Scientist: The target is an ADF-H domain-containing protein from Nematostella vectensis: MSKSMSGIEMTEECIELFKDMKITTKGADRPRFKYAIFKLSDDNTKVELEEKVEAKCLANNREEDEEIFEELKGKLSKKEPRFILYDMRFCSKSGSLKEILIFIKWCSDEAPIKKKMLAGSTWEYLKKKFDGLKKYFEASEICEMCYNEFADVVER

The starting design is an 87-residue minibinder: GSEDRRREREREREELRAFLKADLRFYERVMRKIRRLREELREIRGPGDGRDERRELRRRERRYIRDARQYEEELIEKAEELRERRR

Here is the predicted structure of the unmutated complex.
């Protein structure tokens, strides 16, 4: 397990979940995860998995997918940063199905400054560890966690 | 030094550059939020109306200014560290 210059390291569980979520074709007998939330450990030395949420049904349009995204938004705290992998899935304007794994940093402007600084460093570290992602988003206010704005960027 | 130590130092410099760039991006974002807040403050007209809104916007502005100062200090420290690690 390689470690950031800042001293942060990621648990093997997090790496394995990322690799699993990148795989878009799975057999019917394996769970498919819709999103995963990662956090900093209490002592600020590790990135840990806080929660992984199974995709029970596949969303096929923005309205359906946005409902799941709103569930995720309800879990965010003004005090603690979070790092989120989200399997965005919707029908594009051209009628084709889009499915893309996006990576989001959530860190409220109201969080303590030392947490905000650590979240920034951790984000740079995680972007290198979660190789091959195409879309990255950062949000510091709940209004910036806007599904349709993210979907518009993905669709471009 | 051995080739392994040379590669490790290069990886460390690259990571430090990434952290510096992250601090700069955050600093710039905070400065944009300050400018936006100041525009909002100008749009609130009249002495009595919007007093609570003005107070909240000024509180947020003070937080952003404090944050910007902290990130400026971090930028200076990281820039100095990169200079010290130069070959």
């Amino acid at each position: 397990m390689s470690k950031s210059m800042s001293g942060i390291e990621m648990t093997e569980e997090c790496i394995e979940l990322f690799k699993d979520m990148k795989i878009t074709t799975k057999g019917a007998d394996r769970p498919r995860f819709k999103y995963a939330i990662f956090k900093l450990s209490d002592d600020n030395t590790k990135v840990e998995l806080e929660e992984k949420v199974e995709a029970k049904c596949l969303a096929n349009n923005r309205e359906e997918d946005e409902e799941i995204f709103e569930e995720l938004k309800g879990k965010l705290s003004k005090k603690e940063p979070r790092f989120i992998l989200y399997d965005m899935r919707f029908c594009s304007k051209s009628g084709s199905l889009k499915e893309i794994l996006i990576f989001i940093k959530w860190c409220s402007d109201e969080a303590p400054i030392k947490k905000k600084m650590l979240a920034g460093s951790t984000w740079e570290y995680l972007k290198k560890k979660f190789d091959g992602l195409k879309k990255y988003f950062e949000a510091s206010e709940i209004c910036e966690m806007c599904y349709n704005e993210f979907a518009d960027v993905v669709e471009r | 030094g051995s080739e392994d130590r040379r590669r490790e130092r290069e990886r460390e410099r690259e990571e430090l550059r990434a952290f510096l760039k992250a601090d700069l991006r955050f600093y710039e974002r905070v400065m944009r939020k300050i400018r936006r807040l100041r525009e909002e403050l100008r749009e609130i007209r009249g002495p009595g109306d919007g007093r609570d809104e003005r107070r909240e916007l000024r509180r947020r502005e003070r937080r952003y200014i404090r944050d910007a100062r902290q990130y400026e200090e971090e930028l200076i420290e990281k820039a100095e560290e990169l200079r010290e690690r130069r070959r």

Where do they meet?

Colleague: The binder's two helices lie against a helical stretch of the target that includes Ile113, Lys116, Met117 and Glu124. They also reach the target's N-terminal loop around Met5 and an acidic patch of Asp109, Glu138, Glu141 and Glu144. All structures and binding effects here are computed, not measured.

Scientist: Binder Phe19, in helix 1, rests against target Ser6, Ser121 and Glu124. Is phenylalanine 19 to serine stronger, weaker or unchanged?

Colleague: Much weaker, by prediction. The mutant has no reliable placement, probably because serine cannot fill the ring's space between the target's loop and helix.

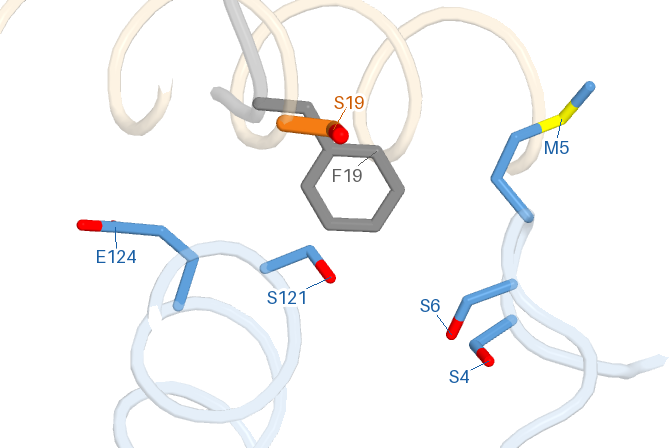
Phenylalanine 19 to serine, old side chain gray and new orange, with target residues including Ser6, Ser121 and Glu124 in blue. Each close-up shows one of several predicted models, with close polar atoms joined by dashes; only those that persist from model to model count as bonds in the text.

Scientist: In helix 2, Tyr71 touches target Ile113 and Met117 and hydrogen-bonds to the backbone of Lys116 and Met117. Does binding rise after tyrosine 71 to leucine?

Colleague: Yes, predicted binding rises, and this becomes the baseline. Leucine touches only Met117, but binder Phe26 gains contact with Ile113 and Met117. The smaller side chain may let Phe26 settle onto that hydrophobic patch.

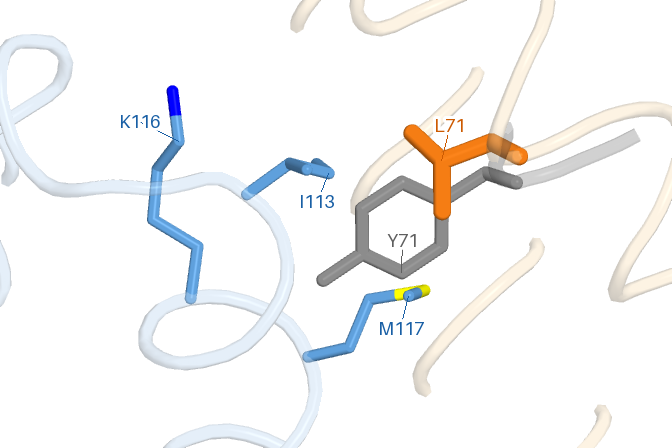
Tyrosine 71 to leucine, with target Ile113, Lys116 and Met117.

Scientist: Binder Tyr64, in helix 2, leans on target Asp109 and hydrogen-bonds to it. Does tyrosine 64 to tryptophan enhance affinity over the baseline?

Colleague: No, predicted affinity is greatly diminished, and no dependable pose emerges. Tryptophan lacks the hydroxyl and may be too bulky here.

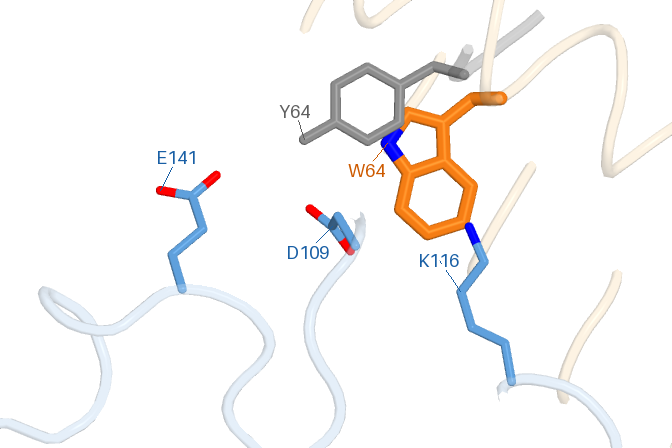
Tyrosine 64 to tryptophan, with target Asp109, Lys116 and Glu141.

Scientist: Leu75, in helix 2, has no lasting target contact. Is leucine 75 to tyrosine worth synthesizing for tighter binding?

Colleague: No, it is expected to bind worse. Tyrosine makes no lasting contact either, while binder Glu12 leaves target Met5 and binder Glu15 loses its hydrogen bond to target Ser4. The larger ring may shift the helices.

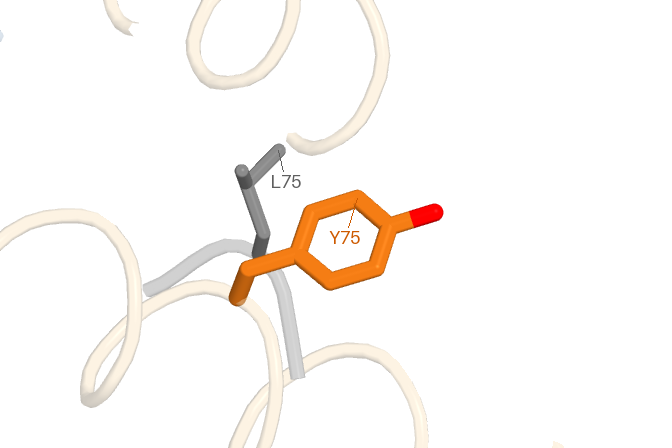
Leucine 75 to tyrosine, with no target residue close enough to draw.

Scientist: Lys21, in helix 1, also lacks a steady target partner. Is lysine 21 to alanine a poorer binder?

Colleague: No, it is modelled as equivalent, so the baseline stays. Alanine finds no partner, and binder Arg25 loses a salt bridge to target Glu138 that appears dispensable.

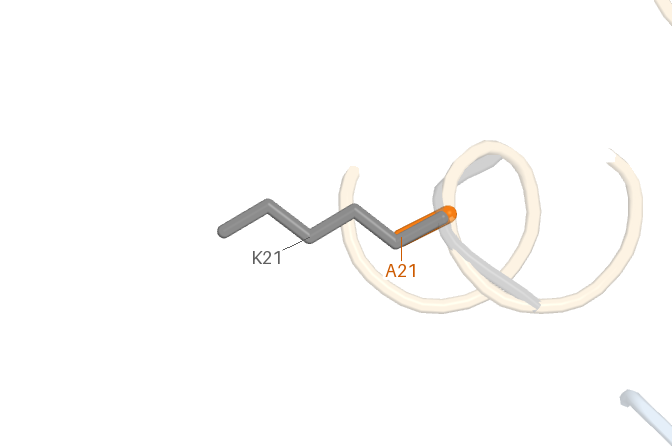
Lysine 21 to alanine, with no target residue close enough to draw.

Scientist: Glu74, in helix 2, lies against target Met117. In deciding what to keep, should I expect glutamate 74 to aspartate to bind worse?

Colleague: No, it is predicted to bind better, and Asp74 joins Leu71 in the baseline. It still touches Met117, while binder Arg25 loses its bridge to target Glu138. These contacts don't explain the gain.

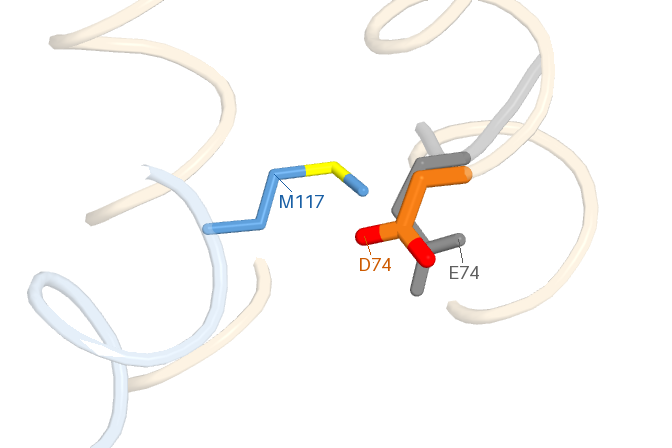
Glutamate 74 to aspartate, with target Met117.

Scientist: Lys78, further along helix 2, makes no steady target contact. How would you class lysine 78 to glutamine: stronger, weaker or unchanged?

Colleague: Weaker, as computed. Glutamine gains no partner, binder Glu15 lets go of target Ser4, and binder Ala22 moves from target Glu124 to Gly120. Losing the charge may indirectly alter the binder's seating.

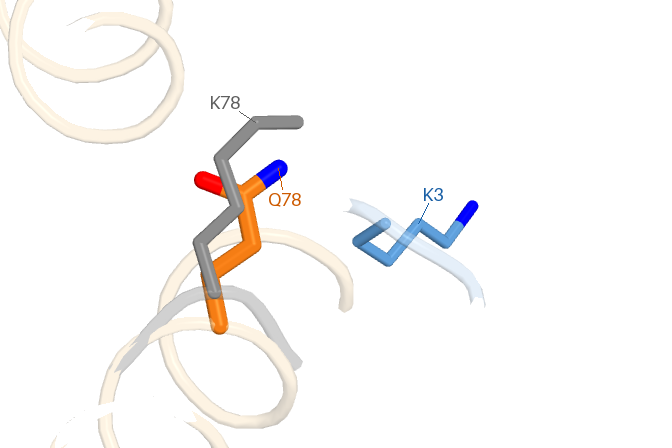
Lysine 78 to glutamine, with target Lys3.

Scientist: Binder Leu71 sits on target Met117. With Asp74 present, does binding rise after reverting leucine 71 to tyrosine?

Colleague: No, predicted binding falls. Tyrosine touches target Ile113 and Met117, but binder Phe26 trades target Ile113 and Lys116 for Lys105 and Gly120. This again suggests that leucine lets Phe26 sit better.

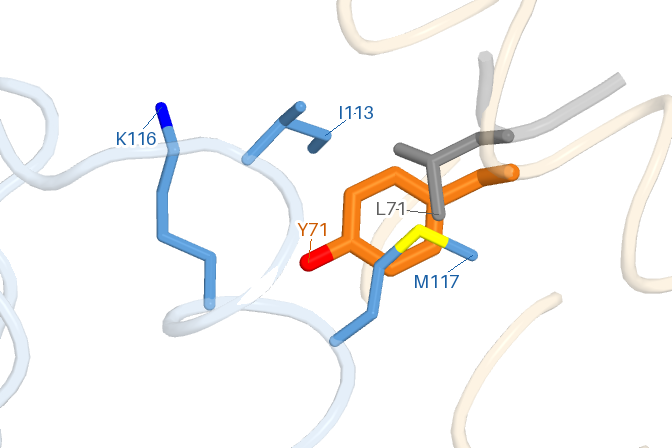
Leucine 71 to tyrosine, with target Ile113, Lys116 and Met117.

Scientist: Binder Asp74 also contacts target Met117. Does aspartate 74 to alanine enhance affinity?

Colleague: No, computed affinity is comparable, and aspartate stays. Alanine only grazes Met117, so the earlier gain may owe more to removing glutamate than to adding aspartate.

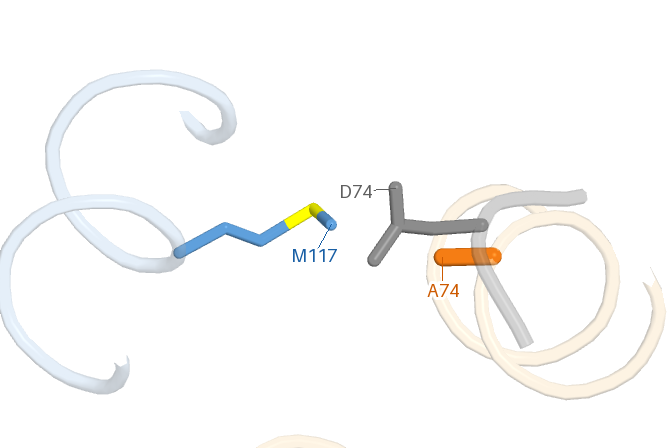
Aspartate 74 to alanine, with target Met117.

Scientist: Lys33, in helix 1, forms salt bridges with target Asp109, Glu141 and Glu144 and a hydrogen bond with Ser140. Is lysine 33 to leucine worth making?

Colleague: No, it is predicted to bind far worse, with no convincing bound arrangement. A greasy side chain is probably unwelcome among carboxylates, which need water or polar partners.

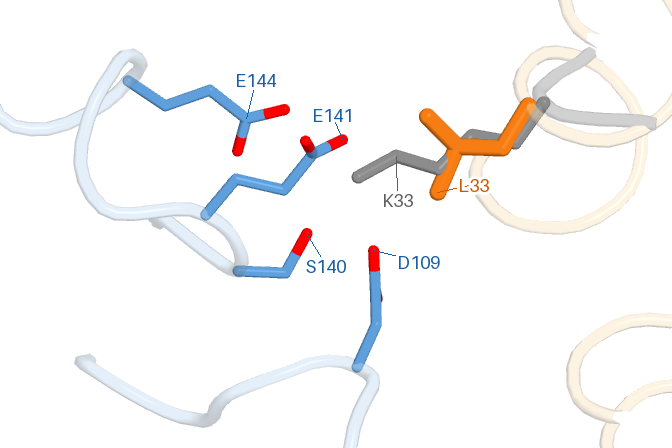
Lysine 33 to leucine, laid onto the earlier design's pose, with target Asp109, Ser140, Glu141 and Glu144.

Scientist: Arg11, in helix 1, just brushes target Ser2. Is arginine 11 to tyrosine poorer than the baseline?

Colleague: No, it is predicted to be equivalent and isn't carried forward. Tyrosine rests on target Met1, but a chain end may be too mobile to offer much grip.

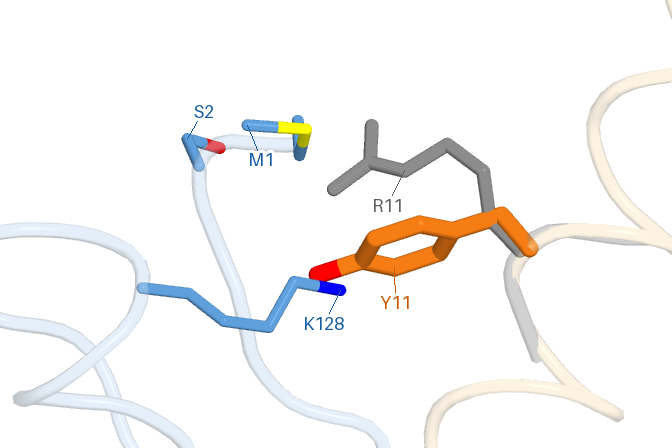
Arginine 11 to tyrosine, with target Met1, Ser2 and Lys128.

Scientist: Back at binder Lys33, with its salt bridges to the target's acidic patch, should lysine 33 to asparagine bind worse?

Colleague: No, predicted binding is about the same, and lysine stays. Asparagine hardly reaches target Asp109, but binder Arg29 switches its bridge from target Glu138 to Asp109 and moves away from the like charge of target Lys105. That may compensate. Leucine's trouble therefore seems to lie in its hydrophobicity more than in the lost charge.

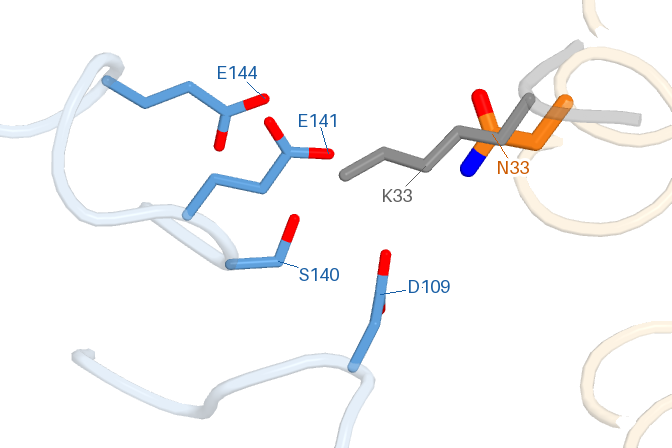
Lysine 33 to asparagine, with target Asp109, Ser140, Glu141 and Glu144.

Scientist: Glu12, in helix 1, lies along target Met5. Is glutamate 12 to alanine stronger, weaker or no different?

Colleague: Weaker, in the prediction. Alanine loses that contact, and binder Phe19 loses target Ser6, though binder Ala22 gains target Gly120. Glutamate's length probably helps hold the N-terminal loop, since even charged side chains pack through their carbons.

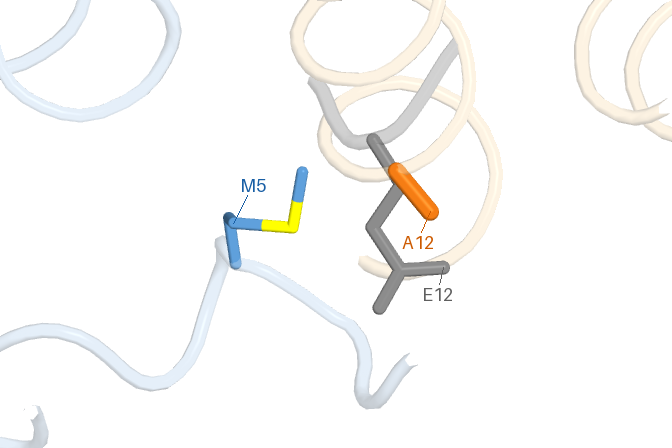
Glutamate 12 to alanine, with target Met5.

Scientist: Asp67, in helix 2, touches target Ile113 and forms a salt bridge with Lys116. Does binding rise after aspartate 67 to asparagine?

Colleague: No, predicted binding falls sharply, and the mutant cannot be placed with confidence. Asparagine is nearly the same size but neutral, which points to the charge pairing with Lys116 as what matters.

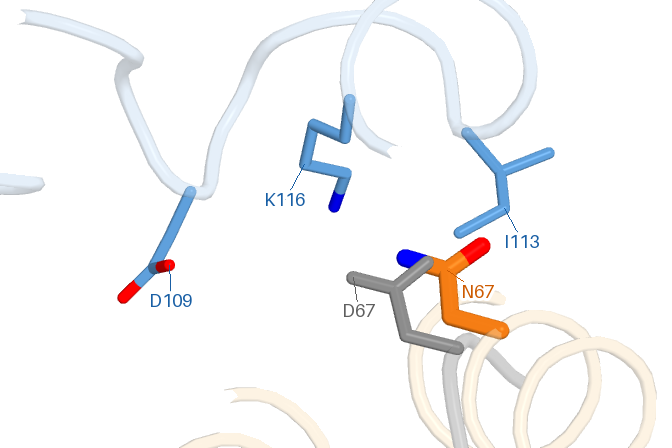
Aspartate 67 to asparagine, with target Asp109, Ile113 and Lys116.

Scientist: Arg29, in helix 1, bridges to target Glu138 but sits near the target's positive Lys105. Does arginine 29 to asparagine enhance affinity?

Colleague: No, modelled affinity is diminished. Asparagine holds no steady contact, and binder Lys33 loses its bridge to target Glu144. Arginine's reach into the acidic patch apparently outweighs the nearby repulsion.

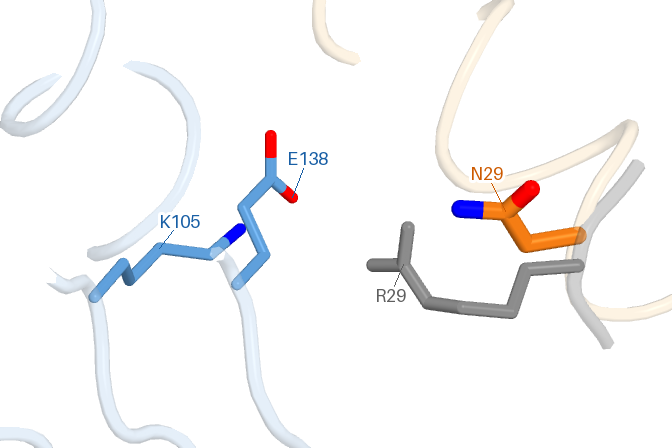
Arginine 29 to asparagine, with target Lys105 and Glu138.

Scientist: Binder Tyr64 offers target Asp109 both packing and a hydrogen bond. Is tyrosine 64 to glutamine worth synthesizing?

Colleague: No, it is expected to bind worse. Glutamine keeps the hydrogen bond but loses the packing, and contacts with target Ser4, Glu124 and Glu144 drop away elsewhere. Taken with tryptophan, this suggests that the site needs tyrosine's shape as well as a hydrogen-bond donor.

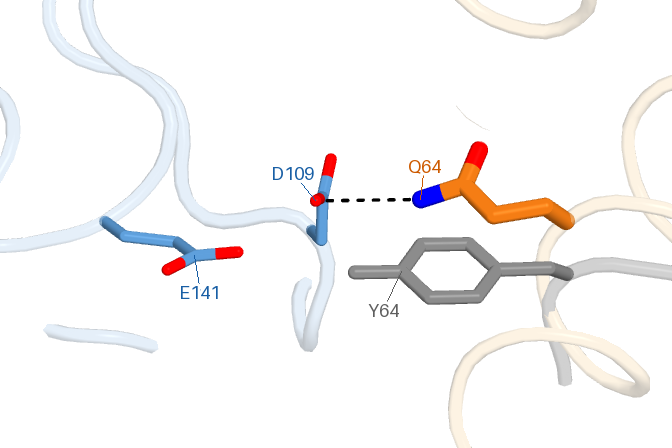
Tyrosine 64 to glutamine, with target Asp109 and Glu141.

Scientist: Glu14, in helix 1, only skims target Lys128. Is glutamate 14 to valine a poorer binder?

Colleague: No, it is computed to be equivalent, leaving the baseline unchanged. Valine makes no steady contact, so this position seems peripheral.

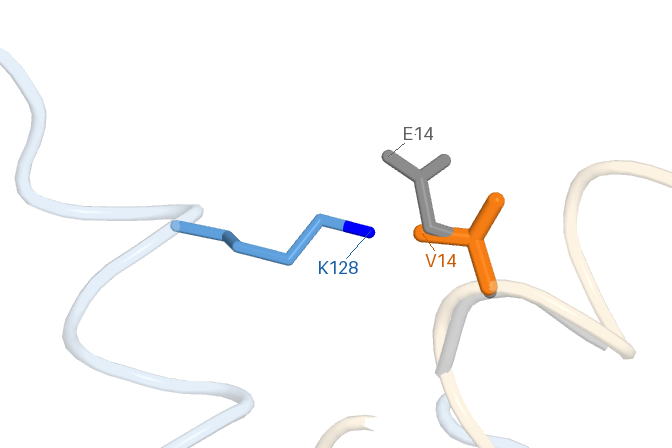
Glutamate 14 to valine, with target Lys128.

Scientist: Given that binder Asp74 touches target Met117, should aspartate 74 to glycine bind worse than the baseline?

Colleague: No, it is expected to bind about the same, and aspartate stays. Glycine has no lasting target contact, which supports the inference that aspartate's own contact contributes little.

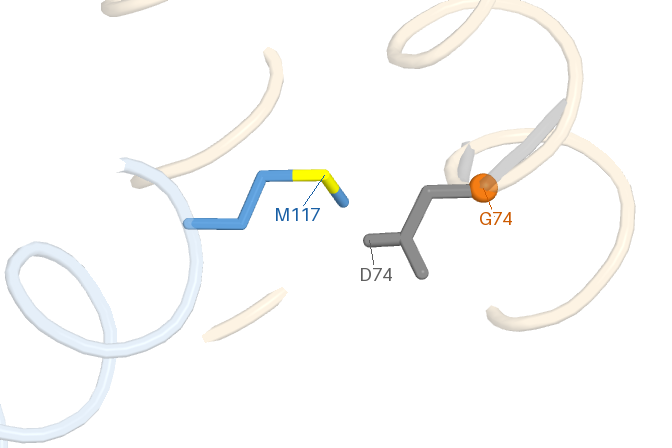
Aspartate 74 to glycine, with target Met117.

Scientist: Which design is best overall?

Colleague: The one combining tyrosine 71 to leucine with glutamate 74 to aspartate. It is predicted to bind far better than the start, with a confidently modelled interface. Its sequence is: GSEDRRREREREREELRAFLKADLRFYERVMRKIRRLREELREIRGPGDGRDERRELRRRERRYIRDARQLEEDLIEKAEELRERRR

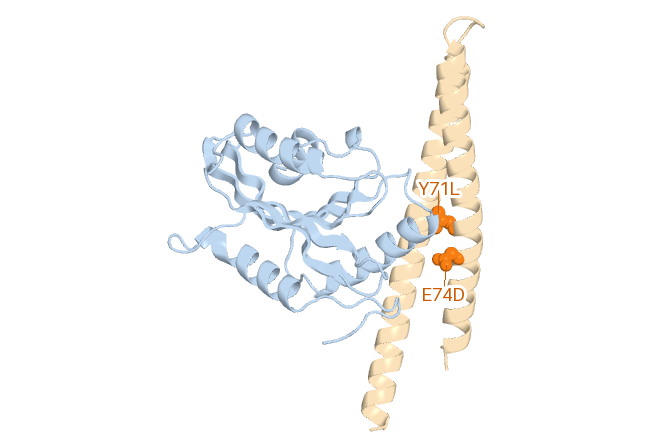
The final complex, target pale blue and binder pale orange, with the changed side chains, Leu71 and Asp74, as orange spheres.

Scientist: What does this target want from a binder?

Colleague: At the target's helical patch, the predictions favor a negative charge at binder position 67 to pair with target Lys116. They prefer leucine to tyrosine at 71, apparently so that binder Phe26 can cover target Ile113 and Met117. At 74, aspartate beats glutamate, and alanine or glycine serves about as well as aspartate.

Toward the target's N-terminal loop, they favor phenylalanine's bulk at binder position 19 and a side chain at 12 long enough to reach target Met5. At the acidic patch, they favor tyrosine at 64, arginine at 29 and a polar residue, lysine or asparagine, at 33.

The largest predicted losses come from shrinking 19 to serine, enlarging 64 to tryptophan, neutralizing 67 or putting leucine at 33. Binder positions 11, 14 and 21 tolerate the edits tried, but lack of contact is no guarantee of freedom: tyrosine at 75 and glutamine at 78 both weaken predicted binding.